The starting design is an 89-residue helical minibinder with no reliably predicted position on its target, a MarR family transcriptional regulator from Actinomycetes.

Target sequence: MTRPARPARSRRAASEGGGEDSDAFDAVIHAPQRLRICAMLDAVTHIEFSLVQERLGVSASVLSKHVSVLMDAGYVEQRKAVRDTRQRVWLELTAEGRAAYRGHVAALRKIVDQSPE

Starting binder sequence: GLSVDSLLARYTPEQLQWISYYMDALLDEAAVRLRAARRALAEAIEEGEGDEEENEEEAEEIEEEARAVAALERFAQRLRRAVQRVLAQ

Predicted starting complex, target first:
């Protein structure tokens, strides 16, 4: 089911807990790999790109494509650092991304809970 | 208890596939958190932070969660196989 072109994130209340984000299905997060990426990023403050790649078992190009989709939505940020002459890439959820992920998970849980007993 | 057969009886194959993806996501979240917790505890011990009793208690909490995650991983594997079998029809 498709919705109008309105973005999944709230446009108005990003500044200070502008009300509860509704438990809302998020089409950007609703993909097998992106759901797992968000879950890993929700667990910690930041995580190295290579660790996410290792857990997903995908190529760097496939992961980069998913990360780009999440960055375009405003949900993920990427940081680079140089350590021991190697460039390391770190990923983290934005505050908006964390709220969207948790809202999406809450929406999925309601679907599962529709079948009690 | 929760069983693969009970889930197969209640949900469509598409719903089961998303339940399986959701469980995999939860397992990834837990695995990352456990890895971070173990690293933090190891660093605290090396730096002499906390007393021995506090560190042992935290280690046991970490291992309790690890056992729960491992059990859920085994369940998730059984579910994934069952769903793949259903979808292969």
């Amino acid at each position: 089911m498709t919705r109008p072109a309105r973005p999944a994130r709230s446009r108005r209340a990003a500044s200070e807990g502008g009300g509860e984000d509704s438990d809302a299905f998020d089409a950007v997060i609703h993909a097998p790999q992106r759901l797992r990426i968000c879950a890993m990023l929700d667990a910690v403050t930041h995580i190295e790109f290579s660790l996410v790649q290792e857990r997903l078992g995908v190529s760097a190009s496939v992961l980069s494509k998913h990360v780009s989709v999440l960055m375009d939505a405003g949900y993920v940020e990427q940081r680079k650092a140089v350590r021991d002459t190697r460039q390391r890439v770190w990923l983290e959820l934005t505050a908006e991304g964390r709220a969207a992920y948790r809202g999406h998970v809450a929406a999925l849980r309601k679907i599962v809970d529709q079948s009690p007993e | 208890g929760l069983s693969v057969d009970s889930l197969l009886a209640r949900y469509t194959p598409e719903q089961l596939q998303w339940i399986s993806y959701y469980m995999d996501a939860l397992l990834d979240e837990a695995a990352v958190r456990l890895r971070a917790a173990r690293r933090a505890l190891a660093e605290a011990i090396e730096e002499g932070e906390g007393d021995e009793e506090e560190n042992e208690e935290e280690a046991e909490e970490i291992e309790e969660e690890a056992r729960a995650v491992a059990a859920l991983e085994r369940f998730a594997q059984r579910l994934r196989r069952a769903v793949q079998r259903v979808l292969a029809q």

All structures here are predicted, and every binding outcome is computed from them rather than measured. Each variant is compared with the parent sequence, the best design up to that point, and all changes are in the binder.

## Tyr11Arg and Ala25Leu

What happens with Tyr11Arg in a loop and Ala25Leu in helix 2? Predicted binding is weaker, and both changes are dropped. Neither design settles into a clear position, so contacts cannot explain the difference.

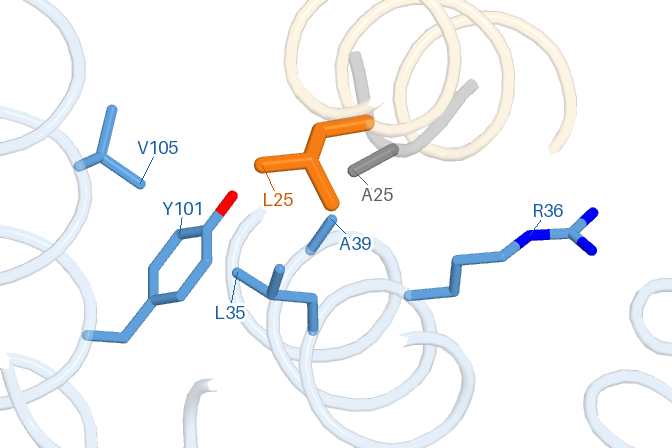
Ala25Leu near target Leu35 and Ala39, with the old side chain in gray, the new one in orange and target residues in blue. Each close-up shows one of several predicted models, with close polar atoms joined by dashes; only those that persist from model to model count as bonds in the text.

## Asp28Glu and Glu29Val

How does helix 2 respond to Asp28Glu with Glu29Val? The pair is expected to reduce affinity and is set aside. One acid is lengthened and another removed, but the binder's placement stays uncertain and neither change can be singled out.

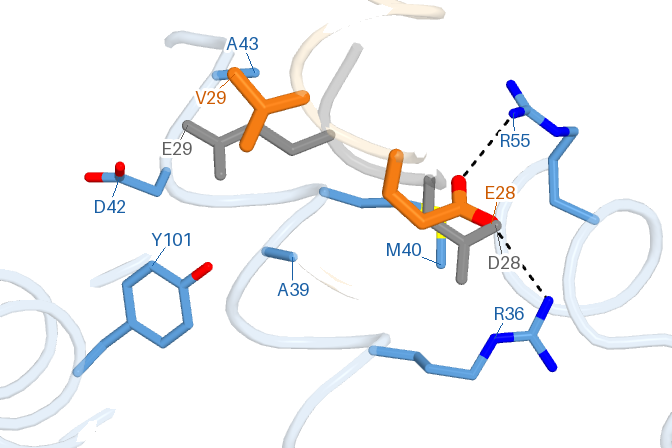
Asp28Glu and Glu29Val with target Arg36, Asp42 and Arg55.

## Tyr11Thr and Ala36Arg

What about Tyr11Thr in the loop with Ala36Arg in helix 2? The modelled interaction gets weaker, so the parent sequence stays. Again, there is no dependable interface from which to read a cause.

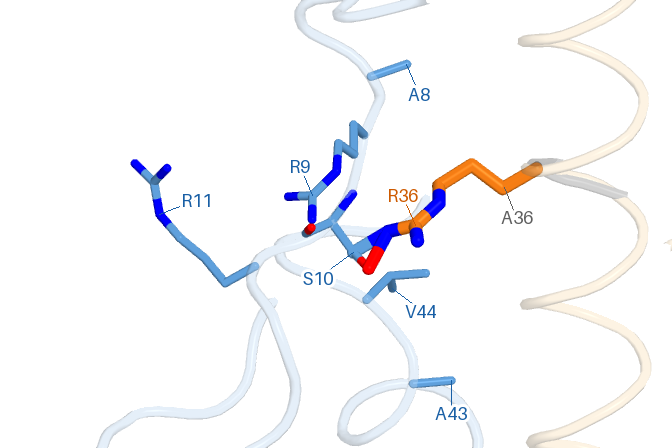
Ala36Arg near target Ala43 and Val44, with the old binder overlaid on the new pose.

## Ala31Thr

Does Ala31Thr in helix 2 make a difference? Predicted binding is about the same, and the change is not kept. The threonine rests against target Arg55, but that contact brings no evident benefit.

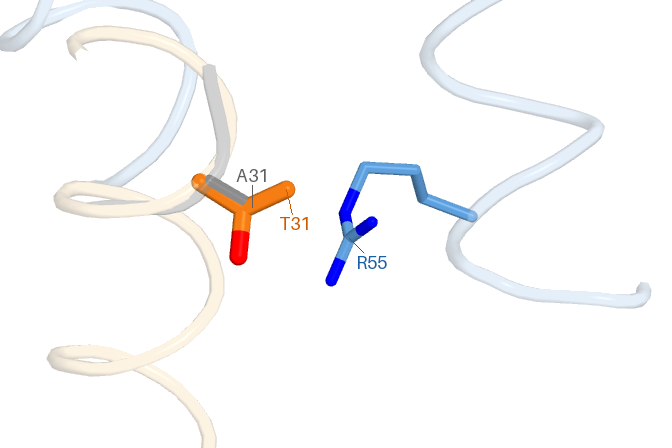
Ala31Thr beside target Arg55.

## Val32Met

What does the longer, flexible side chain of Val32Met do in helix 2? It is predicted to be tolerated, without a gain, and valine stays. The binder's position remains unresolved.

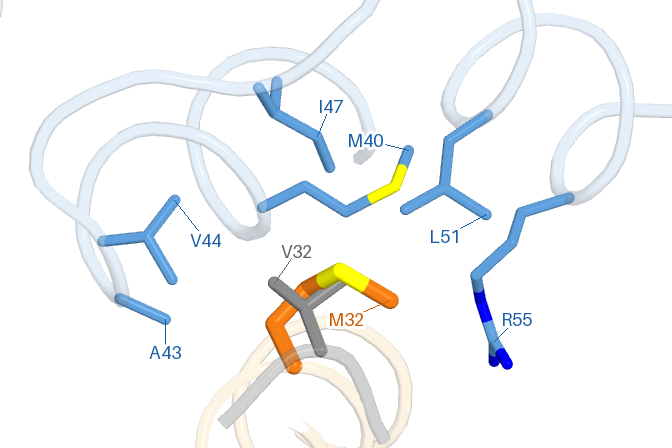
Val32Met with target Met40, Ala43, Val44 and Ile47.

## Tyr21Trp

How does Tyr21Trp, an exchange of aromatics in helix 2, fare? This variant is predicted to bind more tightly and becomes the parent sequence. The previously unplaced binder now has a defined position, with Trp21 against target His30, Ala31 and Pro32. The broader indole ring probably covers this junction of loop and helix better.

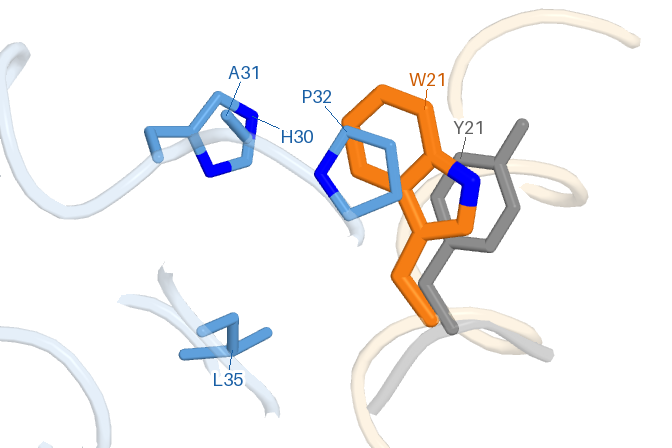
Tyr21Trp with target His30, Ala31 and Pro32.

## Trp21Asp

What if the same position takes an acid, with Trp21Asp? Predicted binding is far weaker, and tryptophan stays. The contacts with target His30, Ala31 and Pro32 give way to an uncertain placement, suggesting that a small, charged group cannot replace the ring's surface.

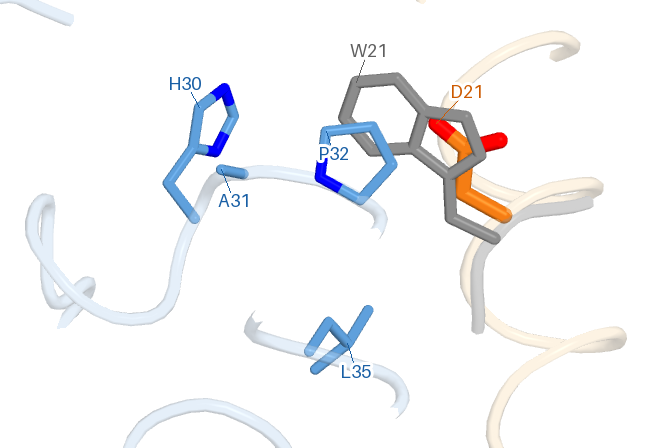
Trp21Asp with target His30, Ala31 and Pro32.

## Met23Phe

What follows from Met23Phe in helix 2? It is expected to enhance affinity greatly and is carried forward. Methionine has no consistent partner, whereas phenylalanine meets target Val112.

Binder Ile19 and Tyr22 also gain contacts with target Ile111 and Leu108, respectively, and the hydrogen bond from binder Tyr11 moves from the backbone of target Val112 to that of Ile111. The rigid ring may help seat this whole stretch on the target's nonpolar patch.

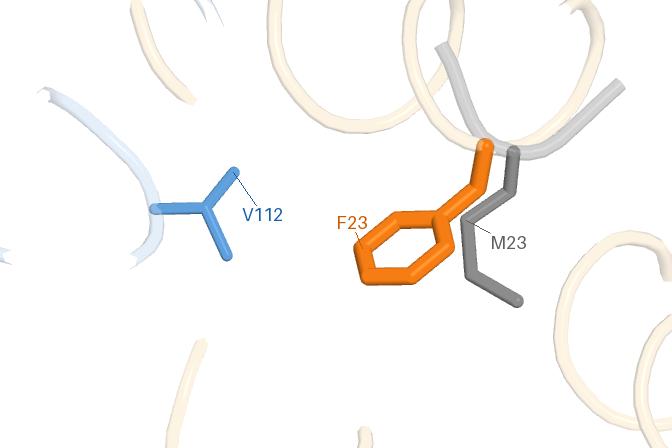
Met23Phe beside target Val112.

## Trp18Ile and Glu29Met

How do Trp18Ile and Glu29Met work together in helix 2? The variant is predicted to bind more weakly and is discarded. Trp18 touches target Phe25, His30, Leu108 and Ile111 and hydrogen-bonds to His30, while isoleucine keeps only Leu108. Met29 retains target Ala39 and Ala43 and removes a negative charge near target Asp42, but loses the hydrogen bond to target Tyr101.

The binder also shifts, losing further contacts with target Ile111 and Leu108. Removing the indole is a plausible cause, though the two changes are not separated.

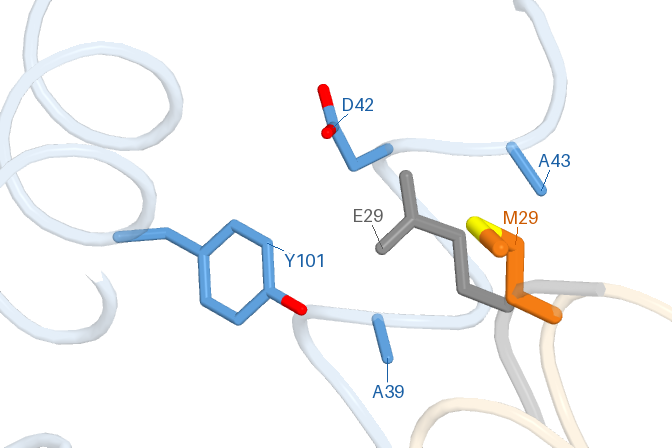
Glu29Met with target Ala39, Asp42, Ala43 and Tyr101.

## Ala25Glu

What is the effect of Ala25Glu in helix 2? The modelled interaction gets much weaker, so alanine stays. Its methyl group lies against target Leu35, and with glutamate the binder has no clear position. A larger, charged group is probably hard to bury there.

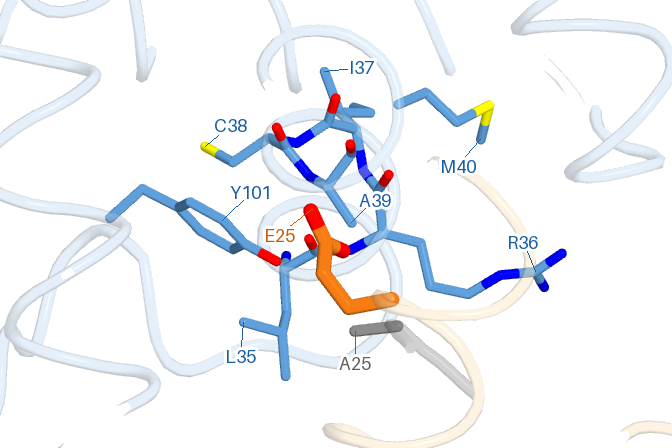
Ala25Glu overlaid on the parent sequence's pose, near target Leu35, Ala39 and Tyr101.

## Leu2Met

Does Leu2Met, in the N-terminal loop, matter? Expected affinity is essentially unchanged, and leucine stays. Leucine only grazes target Val112 and methionine meets it more fully, but the added contact seems to contribute little.

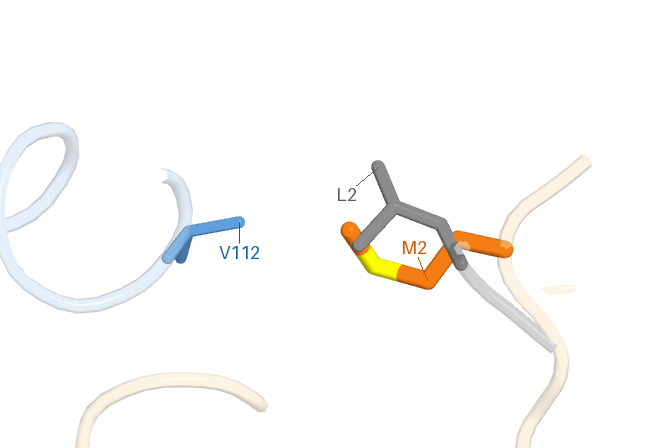
Leu2Met beside target Val112.

## Val32Tyr

How does helix 2 take the aromatic ring of Val32Tyr? The change is predicted to be severely damaging and is dropped. Valine nestles among target Met40, Ala43, Val44 and Ile47, whereas tyrosine leaves the placement uncertain. Methionine is tolerated here, albeit in an unplaced binder, so the trouble may be the ring's rigid bulk or its hydroxyl.

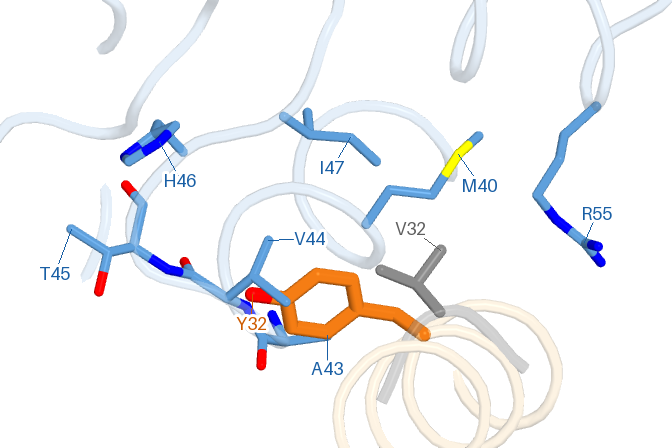
Val32Tyr overlaid on the parent sequence's pose, with target Met40, Ala43, Val44 and Ile47.

## Arg10Phe and Phe23Leu

What comes of Arg10Phe in helix 1 with Phe23Leu in helix 2? Predicted binding is much weaker, and neither is kept. Either residue at position 10 touches target Pro116, but Leu23 loses the steady contact with target Val112. That points toward position 23 without clearing Arg10Phe.

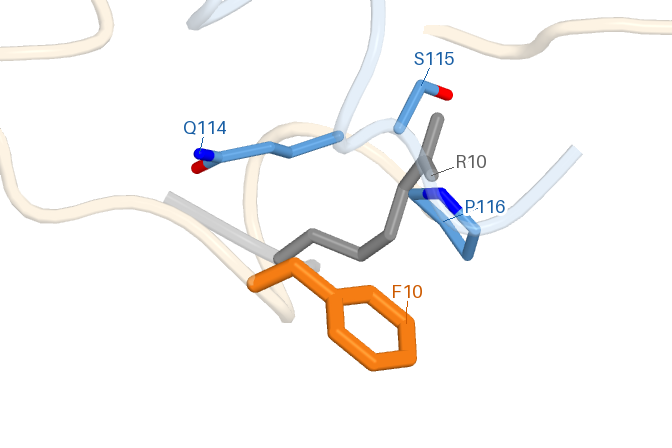
Arg10Phe with target Gln114, Ser115 and Pro116.

## Tyr22Gln

Where does Tyr22Gln in helix 2 lead? It is expected to reduce affinity sharply, so tyrosine stays. Tyr22 lies across target Val105, Leu108, Arg109 and Val112 and hydrogen-bonds to Arg109. Glutamine keeps only Leu108, and the binder shifts, losing contacts with target Phe25 and Ile111. The ring appears to anchor its neighbours too.

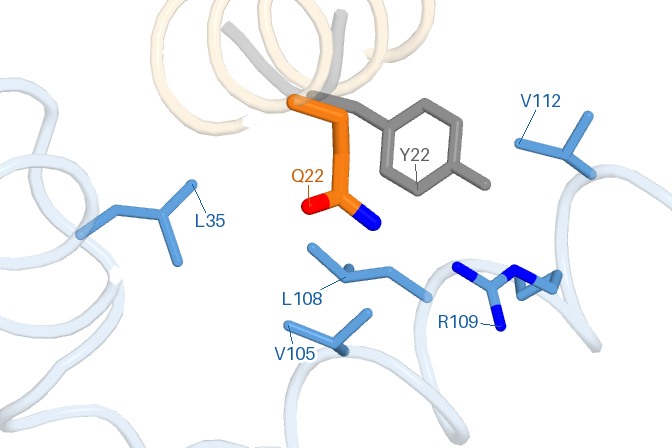
Tyr22Gln with target Val105, Leu108, Arg109 and Val112.

## Asp28Lys

What does reversing a charge in helix 2 with Asp28Lys do? The variant is predicted to bind far more weakly and is rejected. Asp28 touches target Met40 and forms salt bridges with target Arg36 and Arg55. Lysine would probably repel both arginines, and the binder no longer has a settled position.

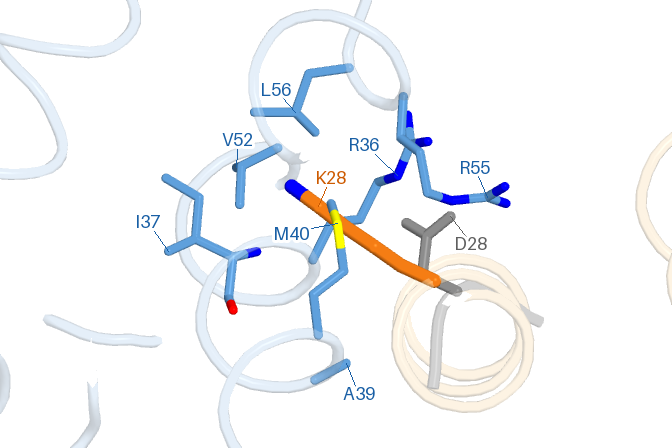
Asp28Lys overlaid on the parent sequence's pose, with target Arg36, Met40 and Arg55.

## Arg35Tyr

How does Arg35Tyr, farther along helix 2, compare? The modelled interaction holds about steady, and arginine stays. Both side chains lean on target Leu51, which may accept arginine's carbon stem and an aromatic ring equally well.

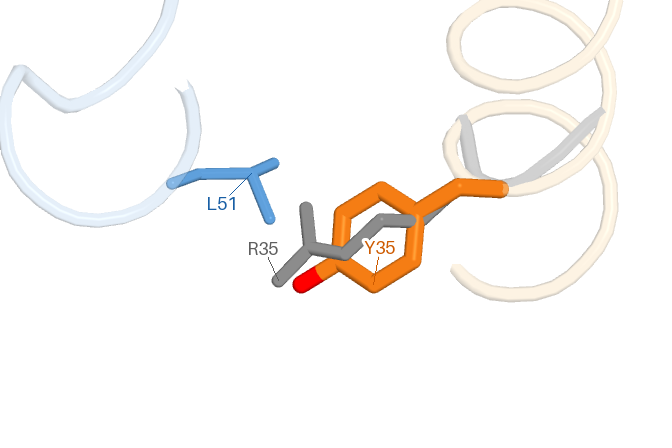
Arg35Tyr beside target Leu51, with the old binder overlaid on the new pose.

## Phe23Ile

What does Phe23Ile do in helix 2? Predicted binding is far weaker, so phenylalanine stays. Isoleucine loses steady contact with target Val112. Binder Ile19 also leaves target Ile111, and binder Tyr22 leaves target Leu108 and Val112, although binder Tyr11 gains a hydrogen bond to the Val112 backbone. Methionine, leucine and isoleucine all miss the ring's contact, suggesting that shape matters beyond hydrophobicity.

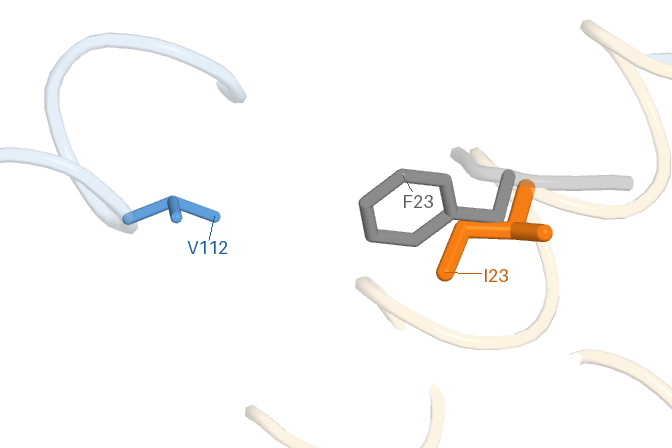
Phe23Ile beside target Val112.

## Tyr11Trp and Asp24Glu

What results from Tyr11Trp in the loop with Asp24Glu in helix 2? The pair is predicted to be damaging and is dropped. Trp11 touches target Ile111, Gln114 and Ser115 but lacks tyrosine's hydrogen bond to the Ile111 backbone. Glu24 only brushes target Arg36, against which Asp24 rests. Either loss could contribute.

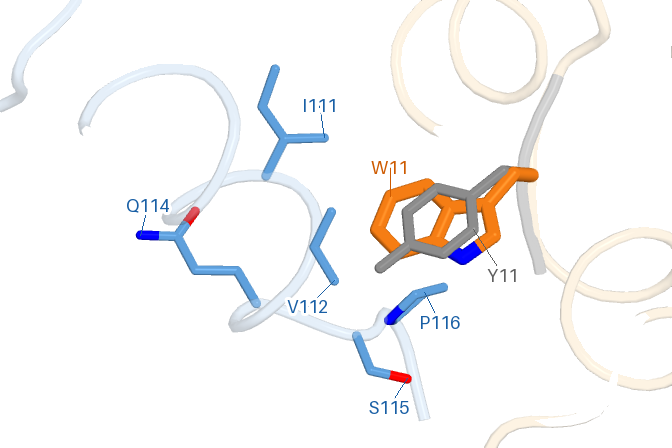
Tyr11Trp with target Ile111, Gln114 and Ser115.

## Asp24Glu and Glu29His

How does Asp24Glu fare alongside Glu29His in helix 2? The modelled interaction gets stronger, and both changes are kept. Glu24 again loosens the contact with target Arg36. His29 retains target Ala39 and Ala43 and trades the hydrogen bond to target Tyr101 for one to target Asp42. Replacing repulsion between two acids with a hydrogen bond could explain the gain, but neither change is tested alone.

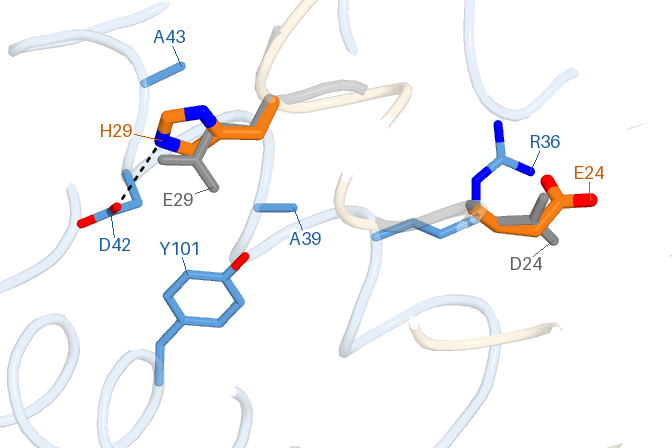
Glu29His and Asp24Glu with target Arg36, Asp42 and Tyr101.

## The resulting design

The best design overall carries Tyr21Trp, Met23Phe, Asp24Glu and Glu29His. It has a confidently modelled interface and is predicted to bind far more tightly than the start.

Its sequence is: GLSVDSLLARYTPEQLQWISWYFEALLDHAAVRLRAARRALAEAIEEGEGDEEENEEEAEEIEEEARAVAALERFAQRLRRAVQRVLAQ

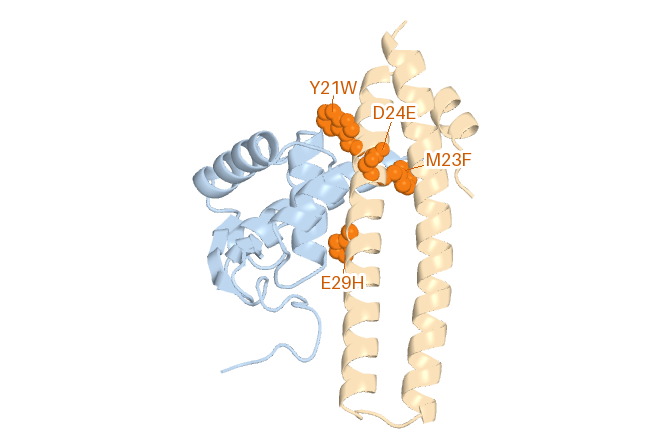
The whole complex, with the target in pale blue, the binder in pale orange and side chains that differ from the start as orange spheres.

The predictions favor an interface carried by binder helix 2, with an aromatic cluster at one end. Trp18 and Trp21 cover the region around target His30, while Tyr22 and Phe23, supported by Ile19, cover the nonpolar patch around target Val112. From the adjoining loop, binder Tyr11 hydrogen-bonds to the target backbone.

Farther along the binder, they favor a small residue at 25, aspartate at 28 facing target Arg36 and Arg55, and a compact nonpolar residue at 32. Histidine at 29, facing target Asp42, is favored at least in combination with Glu24. Binder positions 2, 31 and 35 tolerate the changes tried.

The predictions argue against replacing the aromatic rings with smaller side chains, or giving the binder an acid at 21 or 25, a positive charge at 28 or a bulky ring at 32.